A phenylalanine, set in a helix otherwise rich in alanine, was the most distinctive residue of the site addressed here. The target was a SnoaL-like domain-containing protein from Acidiphilium, and the binder was a helical miniprotein of 71 residues. All structures and outcomes described here were computed, and none was checked by experiment.

Target sequence: MDNRTPDRSPSHLADAAKVFAAIDRQDAAAFASLFANNGMFVFGNAAPVIGPAAIRAAVTAFFAAIRELRHDIIDVWHVGDSVITQLTVLYRRRDGSVVSLPAATIWRVSDLGITDYRIYADLAPLVAPSD

Starting binder sequence: RSFAEELAERGPRMSAVEFYFFFLEIEDRYLSGELSPDEAAELFRFALDLWEELGGDTSFREMWERFKASR

Co-folded model of the target and the binder:
Amino acid sequence: MDNRTPDRSPSHLADAAKVFAAIDRQDAAAFASLFANNGMFVFGNAAPVIGPAAIRAAVTAFFAAIRELRHDIIDVWHVGDSVITQLTVLYRRRDGSVVSLPAATIWRVSDLGITDYRIYADLAPLVAPSD
Amino acid sequence: RSFAEELAERGPRMSAVEFYFFFLEIEDRYLSGELSPDEAAELFRFALDLWEELGGDTSFREMWERFKASR
């Protein structure tokens, strides 16, 4: 029987509900702080954003481009250092319309923070012209 | 046609989220070496000015300030 003290390194980074709660309250600083110094954030087909300062700036701008968002977790898998999430993400656009997208978000955890965080979704309904 | 010309033509119909991804594209082309620092800075400023001229708020200023600091 293993009597060792549970590993206390970055389990909060693997807690999908906590990670998404930071995003859903639009706390760009809290979300960006989870990343390692060379950590990578990829939103759909956009180019990677590297490092906490750049990630904070990009995410702050995204939150300002919408009114509201909410992650509904359908399922979560933990495979090695990877956290794999199946989601529906609701966005309220600045024009007041609501877009609900199926999505997958996958991130990798290290002792130094999140090393990559990738959002897979068809963003066409979100980027569509304002009415 | 140029990236700036495309932005000027499409900008009046773009959503805020579409503008956001345009800002990310400018940064990517700068980091890949396609745009010089001065070209990228001018495009960022042009895009920010266009957003605000079309009734947008100052929501993208942090991206602009971060870009300036990283040069």

In the starting model, the binder's second helix placed Val17, Tyr20 and Phe21 against a largely nonpolar surface that included the target's Phe43, Phe62, Leu123 and Val127. Its fourth helix lay along the target's helix from Ala53 to Ala65. Each trial was made from, and compared with, the best design so far, called the reference.

## Trial 1: F60Q

Introducing F60Q was predicted to lower binding to the target. Phe60, in the binder's fourth helix, had rested on the target's Ala61 and Ala65, and the glutamine variant gave no reliable model of the complex. Alanine side chains offer an amide no hydrogen-bonding partner, so glutamine may have suited this surface poorly.

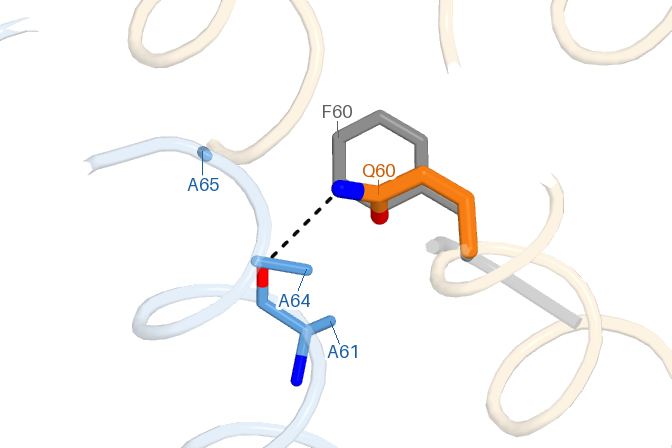
F60Q beside the target's Ala61, Ala64 and Ala65, with the old side chain gray, the new one orange and target residues blue. Here and below, any dashes link polar atoms that lie close in one sampled model; the text follows the consensus of the predictions, so the two can differ.

## Trial 2: F21Y

Under F21Y, predicted binding was much worse. Phe21, in the binder's second helix, had sat among the target's Phe43, Ala46, Leu123 and Val127, and the variant could not be placed with confidence. Tyrosine adds only a hydroxyl group, but that group needs room and a polar partner, and this nonpolar cluster probably lacked one or both.

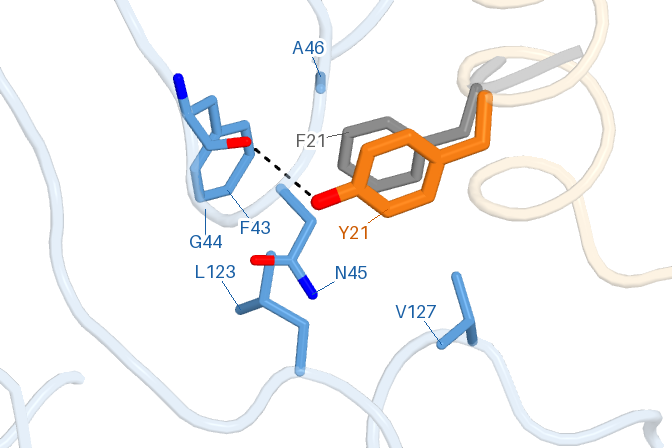
F21Y with the target's Phe43, Ala46, Leu123 and Val127.

## Trial 3: A16V+E18D

With A16V+E18D, the modelled hold on the target loosened greatly, and no dependable pose emerged. Near the start of the binder's second helix, Ala16 had fitted against the target's Ala65 and Arg94, while Glu18 had grazed Val127. Valine is bulkier than alanine, and both new residues favor a helix less than those they replaced. Either change could have been responsible.

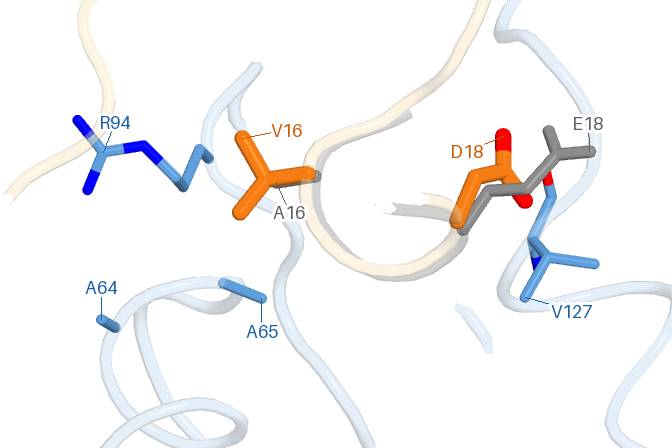
A16V+E18D near the target's Ala65, Arg94 and Val127.

## Trial 4: F60M

F60M, compared with the reference, was predicted to reduce affinity. The binder's ring on the target's Ala61 and Ala65 gave way to a nonpolar chain, and the binding arrangement again became uncertain. Polarity alone therefore could not explain the results at this position. Methionine and glutamine are both long and flexible, which may have been the shared drawback.

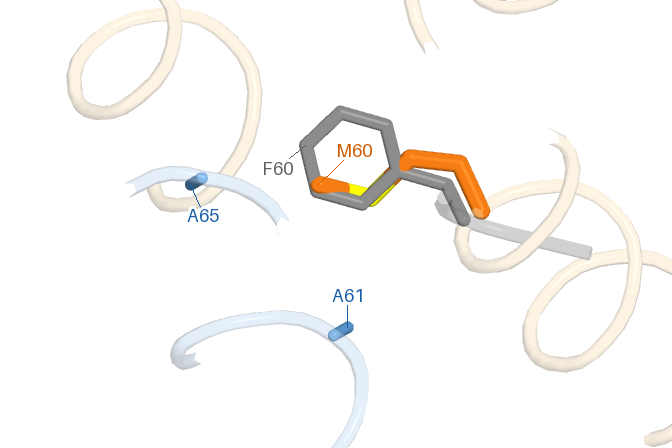
F60M beside the target's Ala61 and Ala65.

## Trial 5: S15Y

The S15Y variant was predicted to bind far worse and had no trustworthy pose. Ser15, in the loop before the binder's second helix, had formed hydrogen bonds to the backbone of the target's Val127 and Ala128. A large ring so close to that backbone may not have fitted. Serine also often caps the start of a helix, a role tyrosine fills poorly.

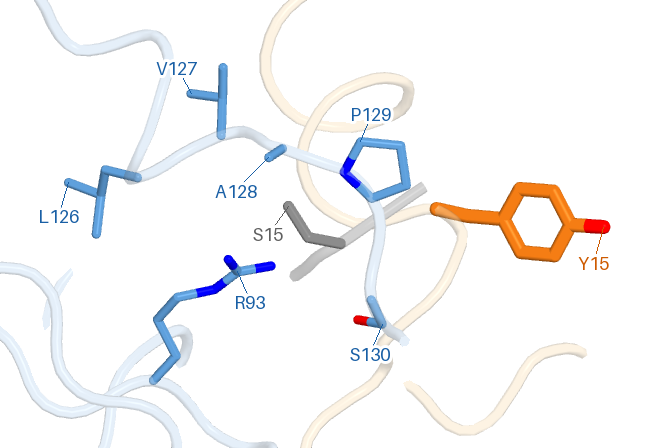
S15Y laid onto the earlier design's pose, near the target's Leu126, Val127, Ala128 and Pro129.

## Trial 6: L24R+D28R

L24R+D28R was evaluated for its effect on binding, and the prediction was strongly favorable. Both positions lay in the binder's second helix. Leu24 had only brushed the target's Ala46, Val49 and Ala58, whereas Arg24 lay against Ala46 and hydrogen-bonded to the backbone of Ala47. Arg28 contacted Ala47, as Asp28 had. Arginine can suit such a loop because its long stem covers small side chains while its tip donates hydrogen bonds to exposed carbonyls.

Elsewhere, the binder's Phe21 took over from Val17 in contacting the target's Phe62, and the binder's Ser15 lost its hydrogen bonds. This trial could not divide the credit between the arginines. Both were carried forward in the new reference.

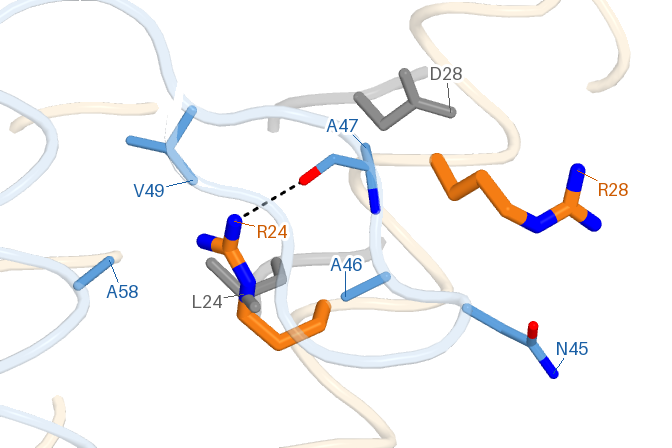
L24R+D28R with the target's Ala46, Ala47, Val49 and Ala58.

## Trial 7: S15F

Introducing S15F was predicted to lower binding sharply, leaving no convincing model of the complex. The binder's Ser15 now only skimmed the target's Val127, so the loss of its earlier hydrogen bonds to the target could not be the cause. Crowding or a lost helix cap would fit both this result and that for tyrosine.

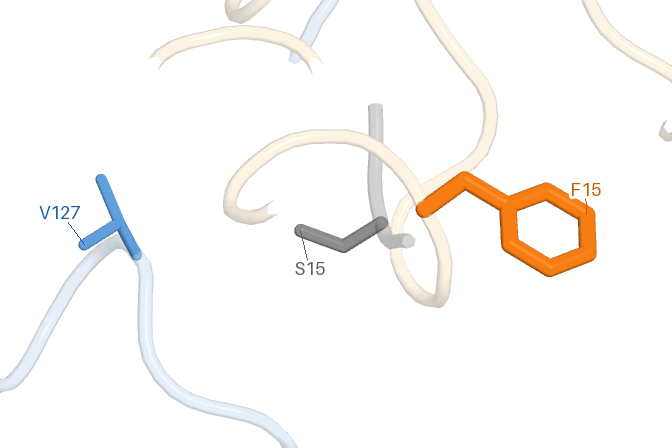
S15F laid onto the earlier design's pose, beside the target's Val127.

## Trial 8: R24S

Under R24S, computed binding was far worse. The binder's Ser24 still met the target's Ala46 but made no hydrogen bond to the Ala47 backbone, presumably because it was too short. A contact gained between the binder's Val17 and the target's Val127 did not compensate. With Arg28 still present, this change showed that Arg24 mattered in its own right.

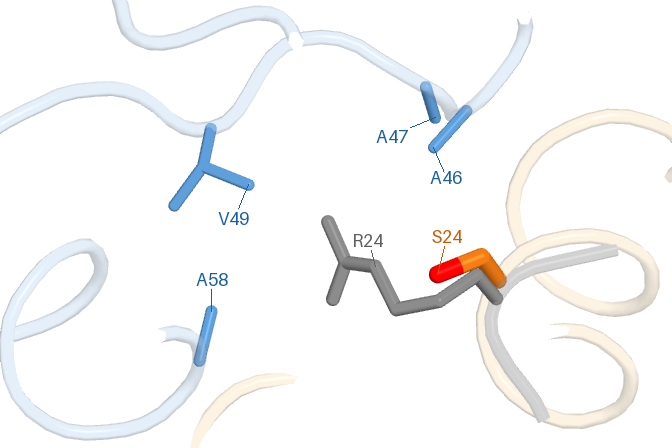
R24S with the target's Ala46, Ala47, Val49 and Ala58.

## Trial 9: R24I

With R24I, the predicted hold loosened markedly. Like the original leucine, the binder's Ile24 made only glancing contacts, here with the target's Ala46, Ala47, Val49 and Ala58, and the hydrogen bond to Ala47 was gone. The interface drifted toward its starting arrangement: the binder's Ser15 bonded to Val127 again, Val17 returned to Phe62, and Phe21 left Phe62 for Ala46. Position 24 apparently needed both reach and a hydrogen-bond donor.

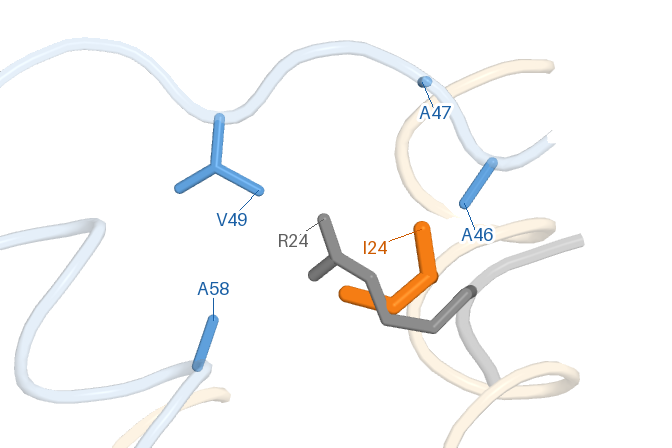
R24I with the target's Ala46, Ala47, Val49 and Ala58.

## Trial 10: R28E

R28E, set against the reference, was predicted to reduce affinity greatly. The binder's Glu28 lay on the target's Ala47 just as arginine had, so that contact did not explain the loss. Farther off, the binder's Phe21 lost the target's Phe62, while Val17 gained Phe62 and Val127, and Ser15 bonded to Val127. The starting design had also carried an acid at position 28, which suggested that negative charge was unwelcome near this loop's carbonyls.

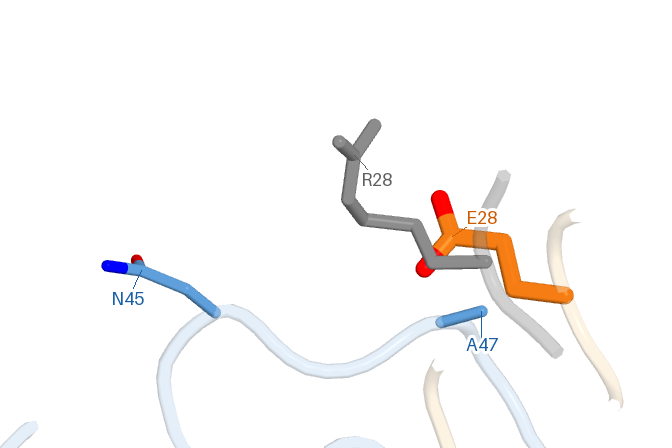
R28E near the target's Asn45 and Ala47.

## Trial 11: R66L

The R66L variant was predicted to bind about as well as the reference. Arg66, in the binder's fourth helix, had stretched across the target's Ala53, Ala54 and Ala57. Leucine kept only Ala54, and the binder's Val17 picked up Val127 on the target. The arginine's wider reach seemed to add little, but the change brought no gain and was not kept.

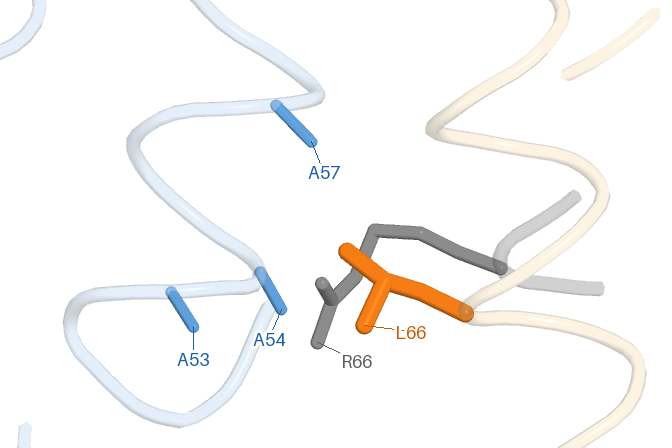
R66L beside the target's Ala53, Ala54 and Ala57.

## Trial 12: R66A

R66A was assessed for its effect on binding, and the computed result was favorable. The binder's Ala66, like leucine, touched only the target's Ala54, giving up Ala53 and Ala57, so the contacts did not account for the gain. Alanine favors helices and has no flexible side chain to immobilize, and it may have sat more easily against an alanine-rich face. R66A joined the two arginines in the reference.

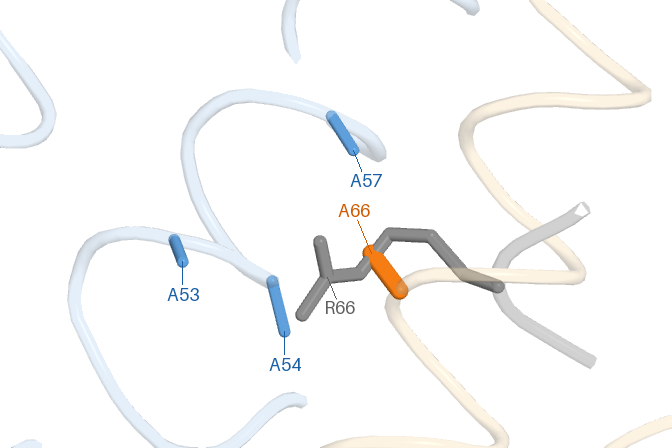
R66A beside the target's Ala53, Ala54 and Ala57.

## Trial 13: S59A

Introducing S59A was predicted to lower binding. Ser59, in the binder's fourth helix, had contacted the target's Ala61, and alanine kept that contact while adding Thr60. The decline was therefore not evident from the contacts. The serine hydroxyl may have helped to organize the binder locally.

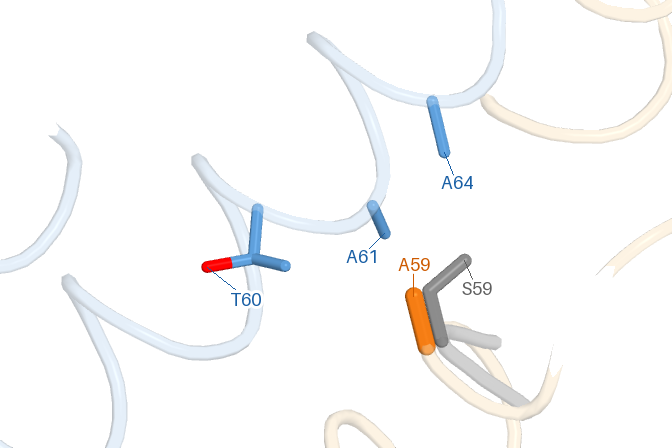
S59A with the target's Thr60, Ala61 and Ala64.

## Trial 14: V17I+E18R

Under V17I+E18R, binding was expected to be much worse, and the complex could not be modelled reliably. In the reference, the binder's Val17 nestled against the target's Ala65 and Leu126, and Glu18 lay on Val127. Isoleucine may have overfilled a snug space, or the reversed charge at position 18 may have been disruptive. The trial could not distinguish these possibilities.

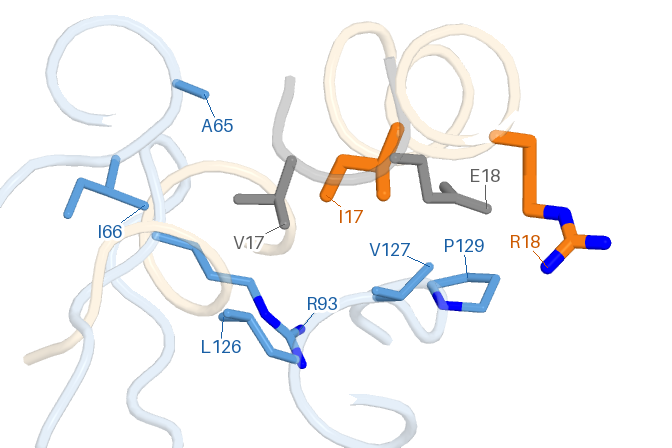
V17I+E18R laid onto the earlier design's pose, near the target's Ala65, Leu126, Val127 and Pro129.

## Trial 15: E18Y

With E18Y, the computed hold weakened severely, and no credible pose remained. A broad ring had replaced the binder's glutamate beside the target's Val127. Aspartate, arginine and tyrosine had now all appeared here in poorer designs, although only tyrosine was tested alone. Glutamate's combination of length, slimness and charge may have suited this edge of the site.

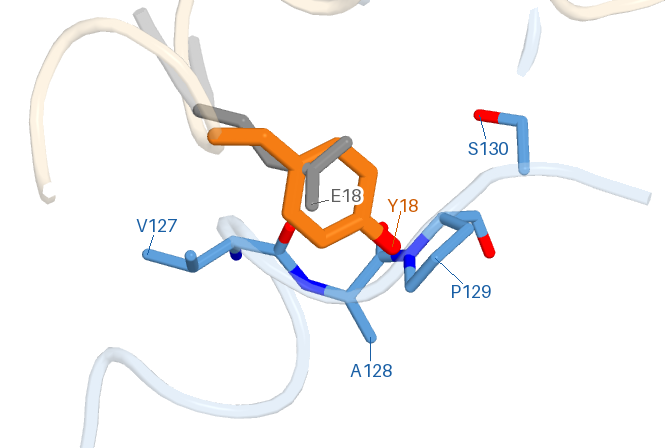
E18Y laid onto the earlier design's pose, near the target's Val127, Ala128 and Pro129.

## Trial 16: Y20N+F21I

Relative to the reference, Y20N+F21I was predicted to cut affinity drastically, and its placement on the target was unresolved. The binder's Tyr20 had hydrogen-bonded to the backbone of the target's Ala58 and leaned on Ala61 and Phe62, while Phe21 had engaged Phe43, Phe62, Leu123 and Val127. Shorter side chains probably left this central region underfilled, though neither change could be blamed individually.

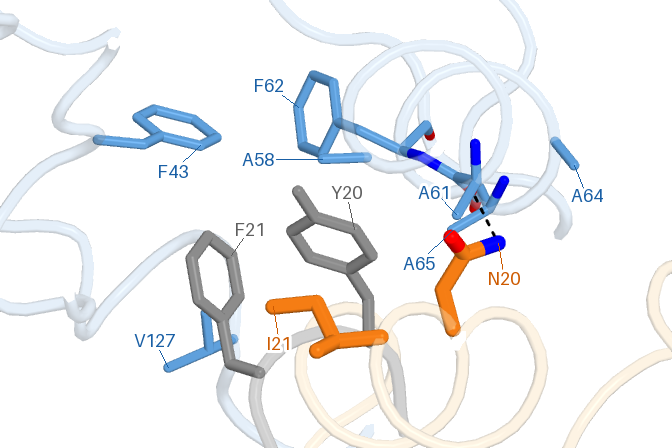
Y20N+F21I with the target's Phe43, Ala58, Ala61, Phe62 and Val127.

## Trial 17: F60V

The F60V variant was predicted to bind better. The binder's Phe60 had by now rested only on the target's Ala61, and valine scarcely reached even that residue. New contacts appeared elsewhere, between the binder's Asp57 and the target's Ala64, and between the binder's Phe67 and the target's Ala47. A compact side chain may have let the fourth helix settle in a way that longer ones did not, although glutamine and methionine had been tested in an earlier background. F60V was kept.

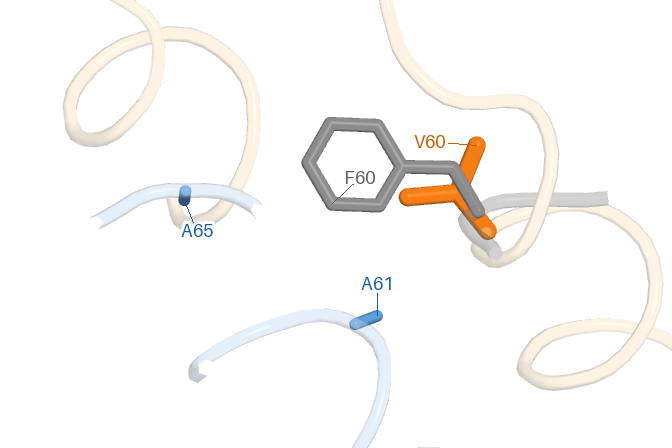
F60V beside the target's Ala61 and Ala65.

## The final design

The best design overall carried L24R+D28R+F60V+R66A. It had a confidently modelled interface and was predicted to bind far better than the starting design.

Final binder sequence: RSFAEELAERGPRMSAVEFYFFFREIERRYLSGELSPDEAAELFRFALDLWEELGGDTSVREMWEAFKASR

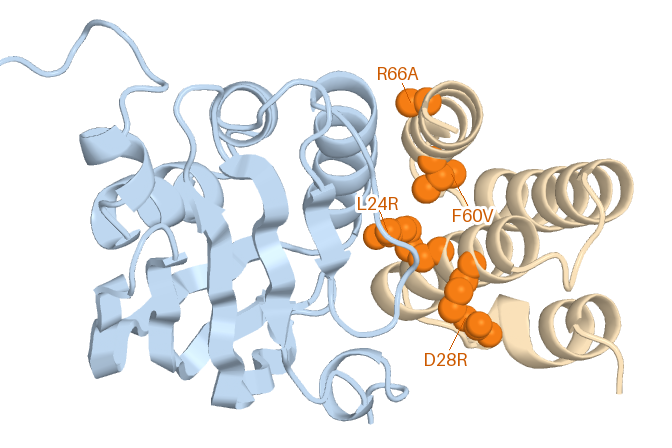
The whole final complex, with the target pale blue, the binder pale orange and the side chains that differ from the start as orange spheres.

## What the target wanted

The predictions favored an aromatic center on the binder's second helix: Tyr20 reaching the backbone of the target's Ala58, and Phe21, with no added hydroxyl, among Phe43, Phe62, Leu123 and Val127. Beside it, they favored arginine at binder positions 24 and 28, facing the target's Ala46 and Ala47. Position 24 did best with a long hydrogen-bond donor, and position 28 did poorly with an acid.

At the start of that helix, the models favored retaining the binder's Ser15, Ala16, Val17 and Glu18, although Ala16 and Val17 were changed only in pairs with position 18. Aromatic rings at positions 15 and 18 were strongly disfavored.

Against the target's alanine-rich helix, the predictions favored small binder side chains, namely Ser59, Val60 and Ala66, and disfavored long, flexible ones at position 60. The binder's Met63, Phe67, Ser70 and Arg71 also contacted the target in the final model, but were never varied.